Scientist: The target is a DUF4176 domain-containing protein from Collinsella intestinalis, and the binder is a nanobody.

Target sequence: MNGHNEWLPIGSVVLMDGGSRAVTITGCMLREESGQLWDYVGVPHPQGWSGPGSLMVFNRGDIARVVALGYMDPDGDRFLAELDAHDEEWRQHRADAAAAHGSVDTDRGADV

Starting nanobody: EVQLVESGGGLVQAGGSLRLSCVASGIKIGNNSLAWYRQPPGNERDWVATIVGSMTYYADSVKGRFTVSRDNAKNTLYLQMNSLEPEDTATYYCWDNNRDIWGQGTLVTVSS

The predicted pose of the binder on its target:
């Protein structure tokens, strides 16, 4: 199984599976207007946001390595705990949405 | 080895249409953040369109005329260009943002 199954704090920097560039996580639990769901939204390291062409979406299963953890404080801890509390339902919805759109759910190994 | 190869460029009259293809090999393009850029003669490379997941974004200069799409079964990114103008004359490049990999480019010339 590839990737990291625990939720990472916003601001974390990761290396993507099969990629050579680092990505800064800027959001989580993205729902597209189409109905597709993504664990993370990110931007390339080091330049960050430079317009819509810089946007990236991916799932925990796409992550090969965590380079740096984002800033954590009690608000951050509570936020991650809330994500964990809803994670099983989220993963099921994400898998259902991926199937409906013919997409690959890279985090499906976490449920085997 | 990982490659992106563009095709479909050529000479076209103003008002015409072309469809560019970018075939990936050595990787699956999947849900990667993929983009089209263009470089007009003697100018810098400009962003044209991005597809990430199923979300699409366009530069103002091409919105309504160009459509970006991908076909994961063929591992191919497309740019449908309609209502072409002489100002669209450029070498068009595809880019995989996740891998930071560029294609070699395909020339589009729009004559008056």
């Amino acid at each position: 199984m590839n990737g990291h199954n625990e939720w990472l704090p916003i601001g974390s920097v990761v290396l993507m599976d099969g990629g050579s560039r680092a990505v800064t996580i800027t959001g989580c639990m993205l729902r597209e207007e189409s109905g597709q769901l993504w664990d993370y939204v990110g931007v390339p390291h080091p330049q960050g946001w430079s317009g819509p062409g810089s946007l990236m979406v991916f799932n925990r299963g796409d992550i090969a390595r965590v380079v740096a953890l984002g800033y954590m404080d009690p608000d951050g801890d509570r936020f991650l705990a809330e994500l964990d509390a809803h994670d099983e339902e989220w993963r099921q919805h994400r898998a259902d949405a991926a199937a409906a759109h013919g997409s690959v759910d890279t985090d499906r190994g976490a449920d085997v | 080895e990982v490659q992106l190869v563009e095709s479909g460029g050529g000479l076209v009259q103003a008002g015409g249409s072309l469809r560019l293809s970018c075939v990936a090999s050595g990787i699956k393009i999947g849900n990667n953040s993929l983009a089209w850029y263009r470089q007009p003669p003697g100018n810098e490379r400009d962003w044209v369109a991005t597809i990430v997941g199923s979300m699409t974004y366009y530069a103002d200069s091409v919105k309504g005329r160009f459509t970006v799409s991908r076909d994961n079964a063929k591992n191919t990114l497309y740019l449908q260009m309609n209502s072409l103008e002489p100002e669209d004359t450029a070498t068009y490049y595809c880019w995989d943002n996740n891998r930071d990999i560029w294609g070699q480019g395909t020339l589009v010339t729009v004559s008056s």

How does this design sit on the target?

Colleague: The structures and binding effects here are all computed, so experiments could show something different. Numbering runs sequentially along each chain, without an antibody scheme.

In the binder's CDR1 loop, N31 rests against target W38, while S33 meets target L55 and M56. In CDR2, V52 covers the hydrophobic target stretch L55, M56 and V57, and binder S54 hydrogen bonds to target E32 and S34. CDR3 residues N97 to D100 follow the target loop from G18 to R21 and also reach target M56. This design is our first parent sequence.

Scientist: What does N98H do in CDR3?

Colleague: Predicted affinity is lower. Histidine lies against target M56 just as asparagine does, so the ring finds no new partner. The contacts do not explain the decline.

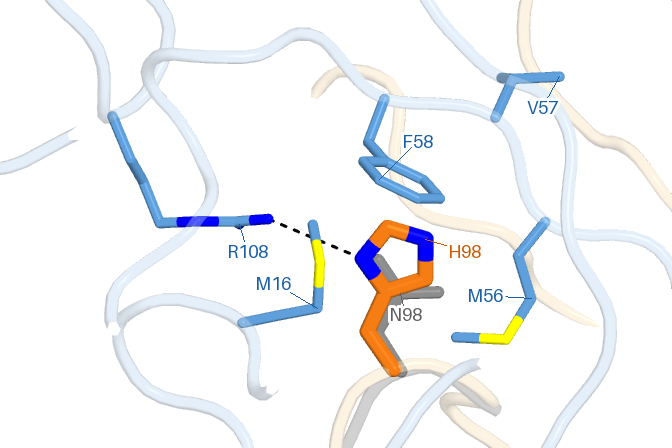
N98H near target M16 and M56, with the old side chain in gray, the new one in orange and target residues in blue. In every panel, a dashed line is a polar contact in that particular model; a bond that most other predictions lack is treated as absent in the text.

Scientist: And G53W, in the binder's CDR2?

Colleague: This candidate is a far poorer predicted binder. The glycine only grazes target E32, W38 and V57, and with tryptophan the nanobody cannot be placed reliably. There may be too little room for the ring, or the loop may need glycine's backbone freedom.

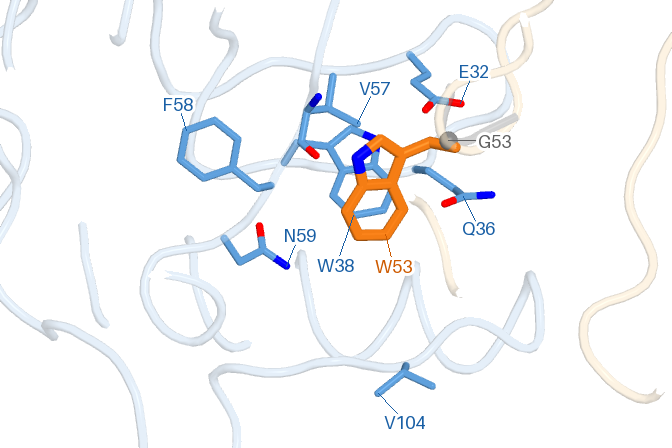
Binder G53W laid onto the parent's pose, near target E32, W38 and V57.

Scientist: What about N31L in CDR1?

Colleague: It is predicted to impair binding severely. Asparagine sits against target W38, whereas the leucine candidate has no dependable binding arrangement. An aromatic neighbor apparently does not guarantee that a hydrophobic replacement will fit.

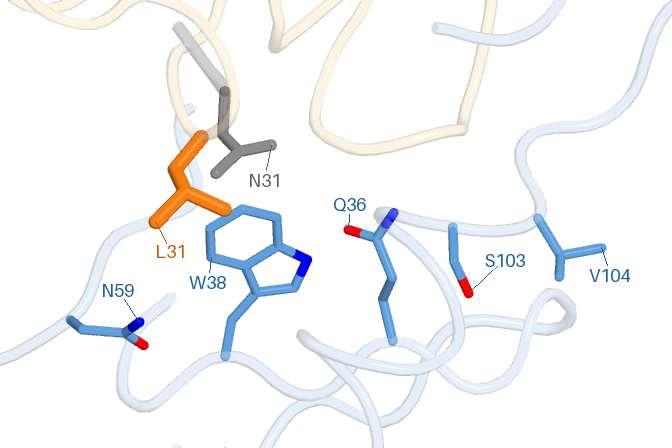
N31L beside target Q36, W38 and N59.

Scientist: How does D100A fare in CDR3?

Colleague: Predicted affinity is essentially unchanged, and the parent sequence stays. Aspartate forms a salt bridge with target R21; alanine still touches that arginine but cannot pair with its charge. The bridge seems to add little, perhaps because water competes for both charges.

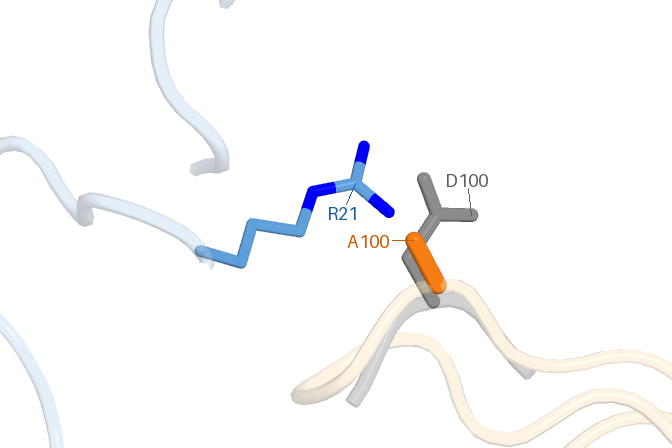
D100A beside target R21.

Scientist: Back in CDR1, what happens with N31F?

Colleague: It makes a poorer predicted binder. Phenylalanine retains the contact with target W38 and also reaches target M16 and D62, so a wider reach does not ensure a gain. Putting a nonpolar ring against the charged D62 may carry a cost.

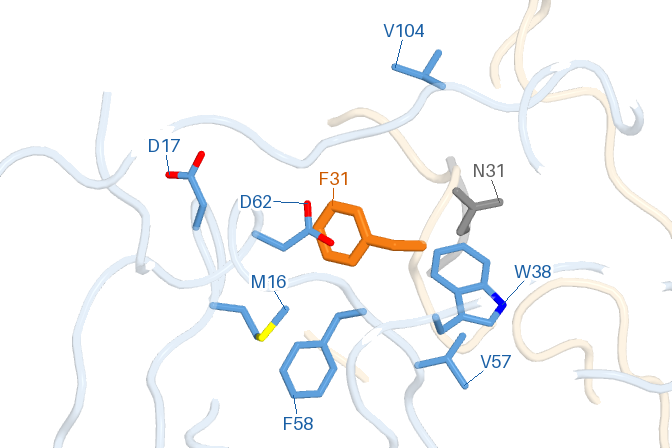
N31F among target M16, W38 and D62.

Scientist: And S33Q, in the same loop?

Colleague: Predicted affinity is much lower. Serine hydrogen bonds to the backbone of target L55 and nestles against target M56. With glutamine, the binding geometry becomes uncertain. Although glutamine can also form hydrogen bonds, it is probably too long for such a close approach.

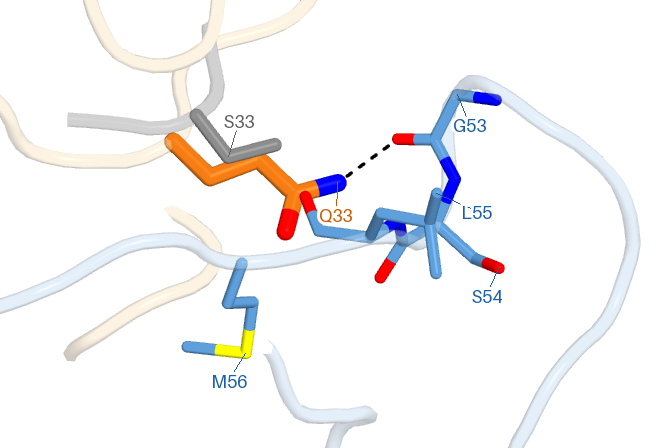
S33Q near target G53, S54, L55 and M56.

Scientist: What does a positive charge do, with N31R?

Colleague: That is predicted to impair binding greatly. The asparagine contact with target W38 gives way to a complex too uncertain to interpret. Since aliphatic, aromatic and charged replacements all lose ground, the compact, neutral amide appears to suit this position. Size alone is no explanation, as phenylalanine does less harm than leucine.

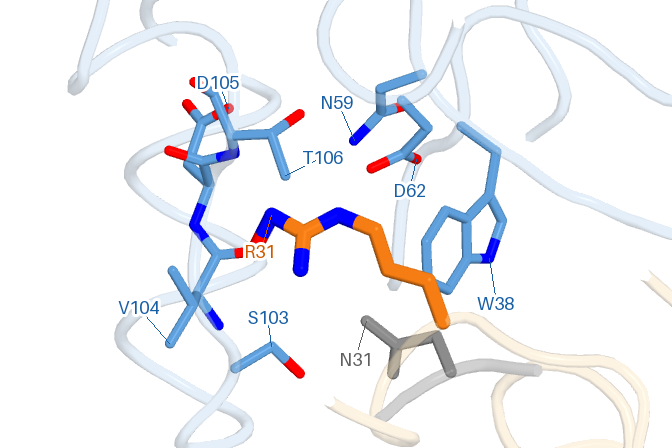
N31R near target W38, N59 and D62.

Scientist: How about N97V in CDR3?

Colleague: The result is a much poorer predicted binder. N97 hydrogen bonds through its backbone to target R21 and through its side chain to the backbone of target S54, while touching target M56. No trustworthy placement emerges with valine, whose branched, nonpolar side chain cannot supply the bond to target S54. That loss may contribute.

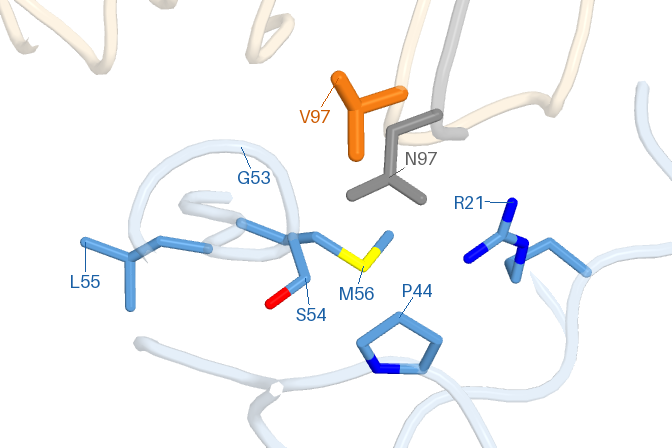
N97V near target R21, S54 and M56.

Scientist: What is the effect of S33M in CDR1?

Colleague: Predicted affinity is far lower. Methionine lacks the hydroxyl that bonds to the target L55 backbone, and the nanobody's position is left unresolved. Together with glutamine, this suggests that the space beside target M56 excludes long side chains, polar or otherwise.

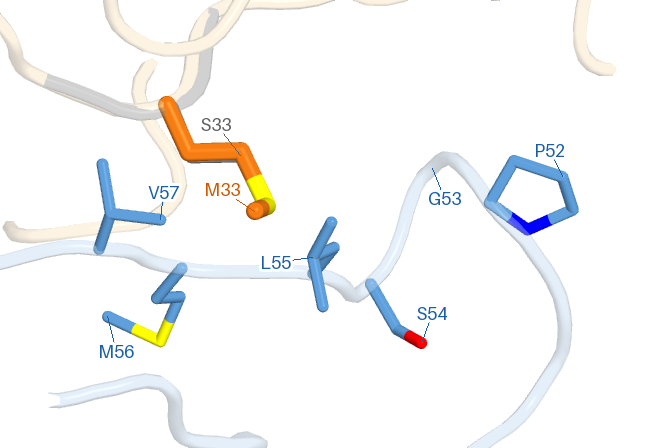
S33M laid onto the parent's pose, near target L55 and M56.

Scientist: And W95G, at the base of CDR3?

Colleague: This mutation is predicted to impair binding. Tryptophan only brushes target R21, and glycine makes no lasting contact, yet the nanobody shifts. Binder K28 gains a salt bridge with target D17 and a backbone hydrogen bond with target G18. Meanwhile, binder N31 leaves target W38, and binder S33 loses target L55 and M56. The tryptophan may support the binding loops from within.

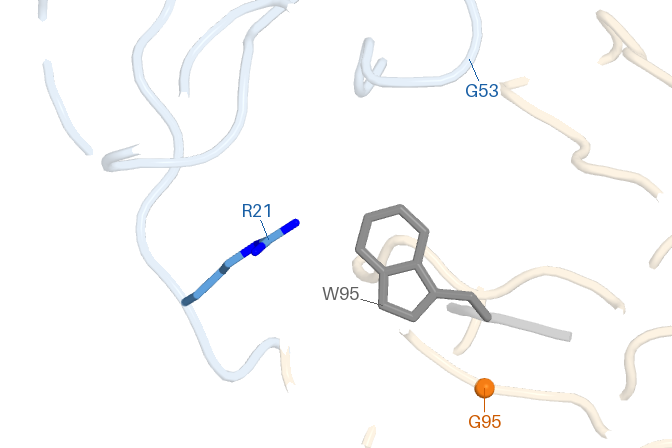
W95G near target R21 and G53.

Scientist: What does N98L give, further along that loop?

Colleague: A poorer predicted binder. Leucine keeps asparagine's contact with target M56 and adds target M16, which looks like a reasonable hydrophobic match. As histidine also falls short, asparagine may favor a useful loop shape, though the contacts leave the cause open.

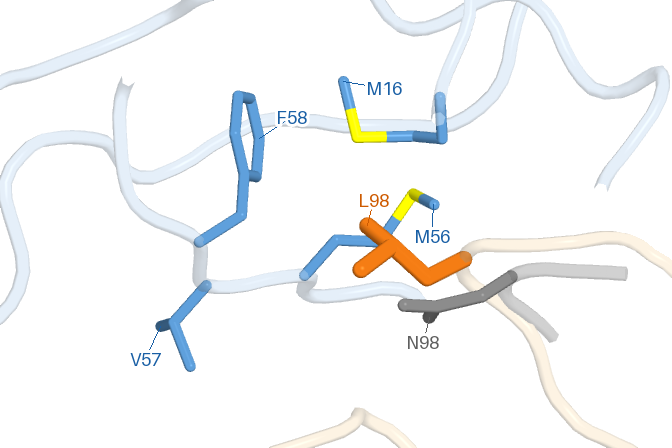
N98L beside target M16 and M56.

Scientist: How does V52I behave in CDR2?

Colleague: Predicted affinity is sharply lower. Valine fits against target L55, M56 and V57, but the isoleucine candidate finds no convincing fit. Isoleucine is just a methylene group larger, so this hydrophobic contact may already be tightly filled.

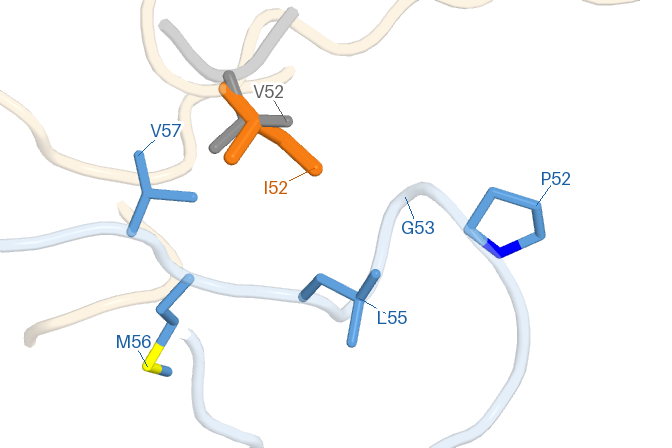
V52I near target L55, M56 and V57.

Scientist: What about N97Y in CDR3?

Colleague: It is predicted to impair binding. Tyrosine touches target R21, P44 and M56 and hydrogen bonds to the target A22 backbone, but asparagine's bonds to target R21 and S54 disappear. Neighboring binder N98 trades its target M56 contact for a backbone bond with target S20. The new interactions may explain why tyrosine costs less than valine, though neither matches asparagine.

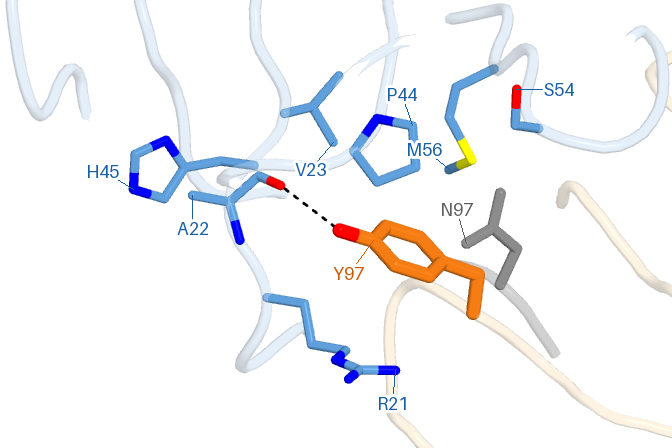
N97Y among target R21, A22, P44 and M56.

Scientist: And R99Y, also in CDR3?

Colleague: Predicted affinity is higher, and this candidate becomes the parent sequence. Arginine touches target G18 and hydrogen bonds to its backbone. Tyrosine lies across target G18 and G19, bonds to the G19 backbone, and preserves this position's backbone bond to target S20. Glycines leave the main chain exposed, which plausibly suits a flat ring.

Elsewhere, binder S33 gains a hydrogen bond to the target G53 backbone, and binder N98 pairs its backbone with that of target S20. Binder W47, in the framework, loses contact with target G53.

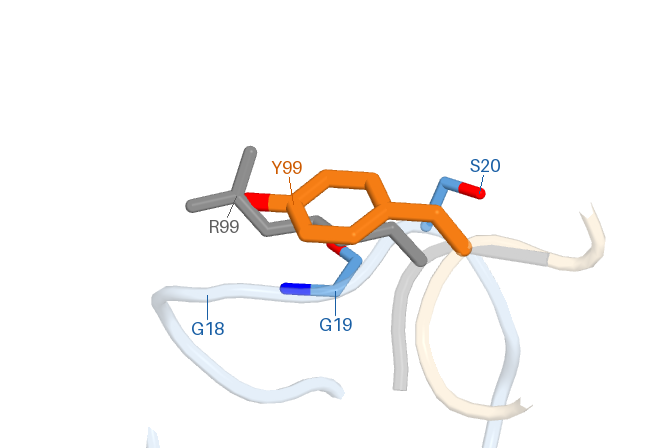
R99Y beside target G18, G19 and S20.

Scientist: With Y99 in place, what does T50S do in CDR2?

Colleague: It is predicted to improve binding, so the parent sequence now carries both mutations. Threonine presses against target G53, whereas serine hardly reaches it. Binder V52 now meets that glycine, while binder M55 and Y57 lose contact with target L30 and L55, respectively. Removing a methyl group may let the short target helix around G53 settle closer to V52.

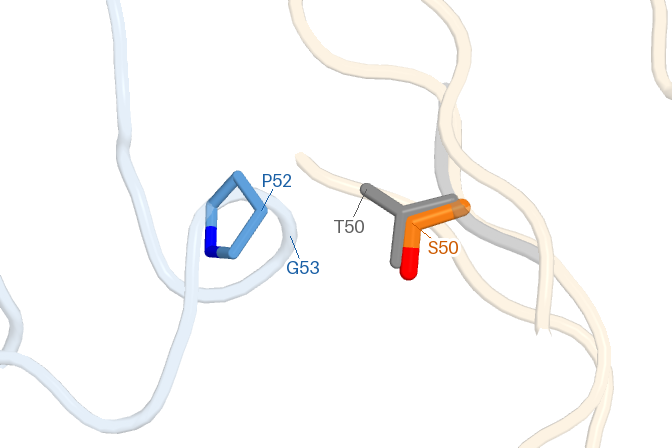
T50S near target P52 and G53.

Scientist: How does Y57F in CDR2 compare with that parent?

Colleague: Predicted binding is about the same, and the mutation is not carried forward. Either ring rests on target P52, suggesting that the hydroxyl is dispensable. Hydrogen bonds do disappear elsewhere, from binder N32 to target G18 and from binder N98 and Y99 to target S20. Why those losses cost so little is unclear.

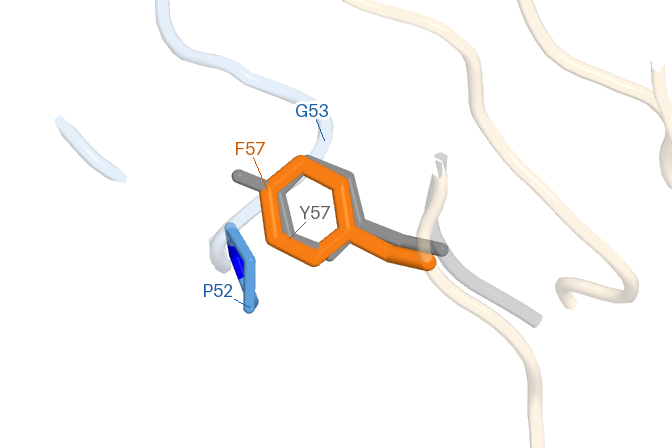
Y57F beside target P52 and G53.

Scientist: What happens with Y99T in CDR3?

Colleague: This candidate is a poorer predicted binder. Threonine keeps the backbone bond to target S20 but gives up tyrosine's coverage of target G18 and G19, and binder N32 loses its bond to the G18 backbone. With both arginine and threonine behind tyrosine, a broad ring over these glycines seems to be what helps.

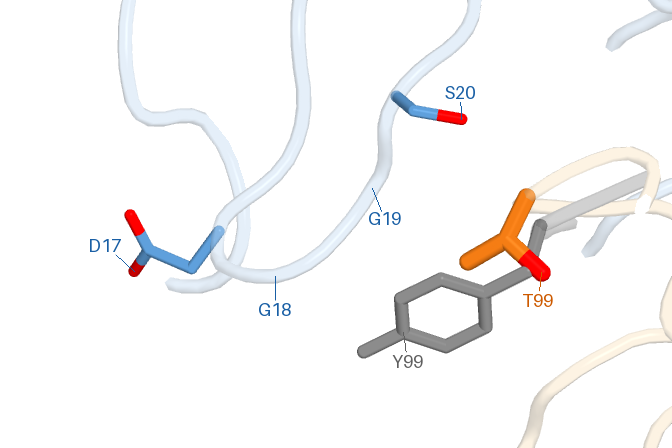
Y99T near target G18, G19 and S20.

Scientist: And S54E, in the binder's CDR2?

Colleague: Predicted affinity is lower. Serine's hydroxyl hydrogen bonds to target E32 and S34. Glutamate retains a bond to S34 and the backbone bond to E32, and it also touches and bonds to target H101. However, it replaces the hydroxyl's bond to E32 with a nearby negative charge, and that repulsion probably outweighs the gain.

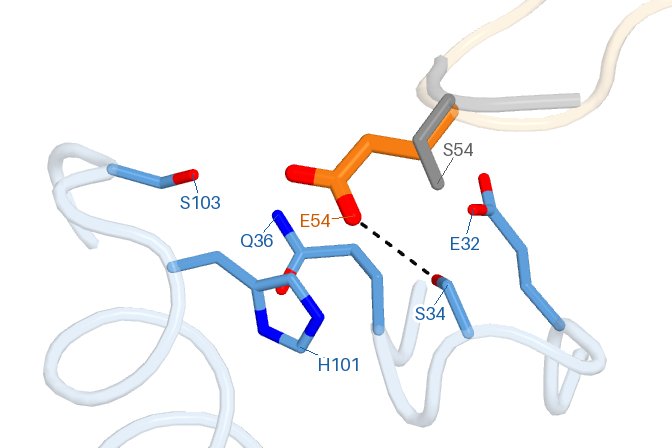
Binder S54E near target E32, S34 and H101.

Scientist: Which design comes out best overall?

Colleague: The one carrying T50S and R99Y. Its predicted affinity is much higher than the starting design's, with moderate confidence in the modelled interface.

Final nanobody: EVQLVESGGGLVQAGGSLRLSCVASGIKIGNNSLAWYRQPPGNERDWVASIVGSMTYYADSVKGRFTVSRDNAKNTLYLQMNSLEPEDTATYYCWDNNYDIWGQGTLVTVSS

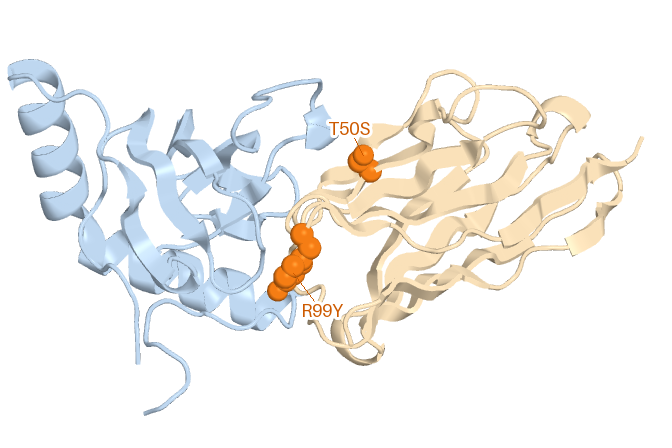
The final complex, with the target in pale blue, the binder in pale orange and the side chains changed by T50S and R99Y as orange spheres.

Scientist: So what does this target want from a binder?

Colleague: The predictions favor a close fit around target G53 to V57, carried by binder S33, V52 and N97. That means a small hydroxyl at 33, a compact hydrophobic side chain at 52, and an amide at 97 that can reach the target backbone. Nearby, serine is preferred to threonine at binder position 50, at least with Y99 present.

Along the target's G18 to R21 loop, they favor tyrosine at binder position 99, lying over the glycines, and asparagine at 98, whose backbone pairs with target S20 and R21 in the final design. They also favor keeping binder N31 against target W38, and a neutral hydrogen bond donor at binder position 54 facing target E32. The charge of binder D100 and the hydroxyl of binder Y57 appear optional.

The changes to avoid are added bulk at binder positions 33, 52 and 53, a negative charge beside target E32, and stripping away the side chain of binder W95, however little of the target it touches. Larger or more hydrophobic residues at 31, 97 and 98 can reach more of the target, but the predictions prefer asparagine at each.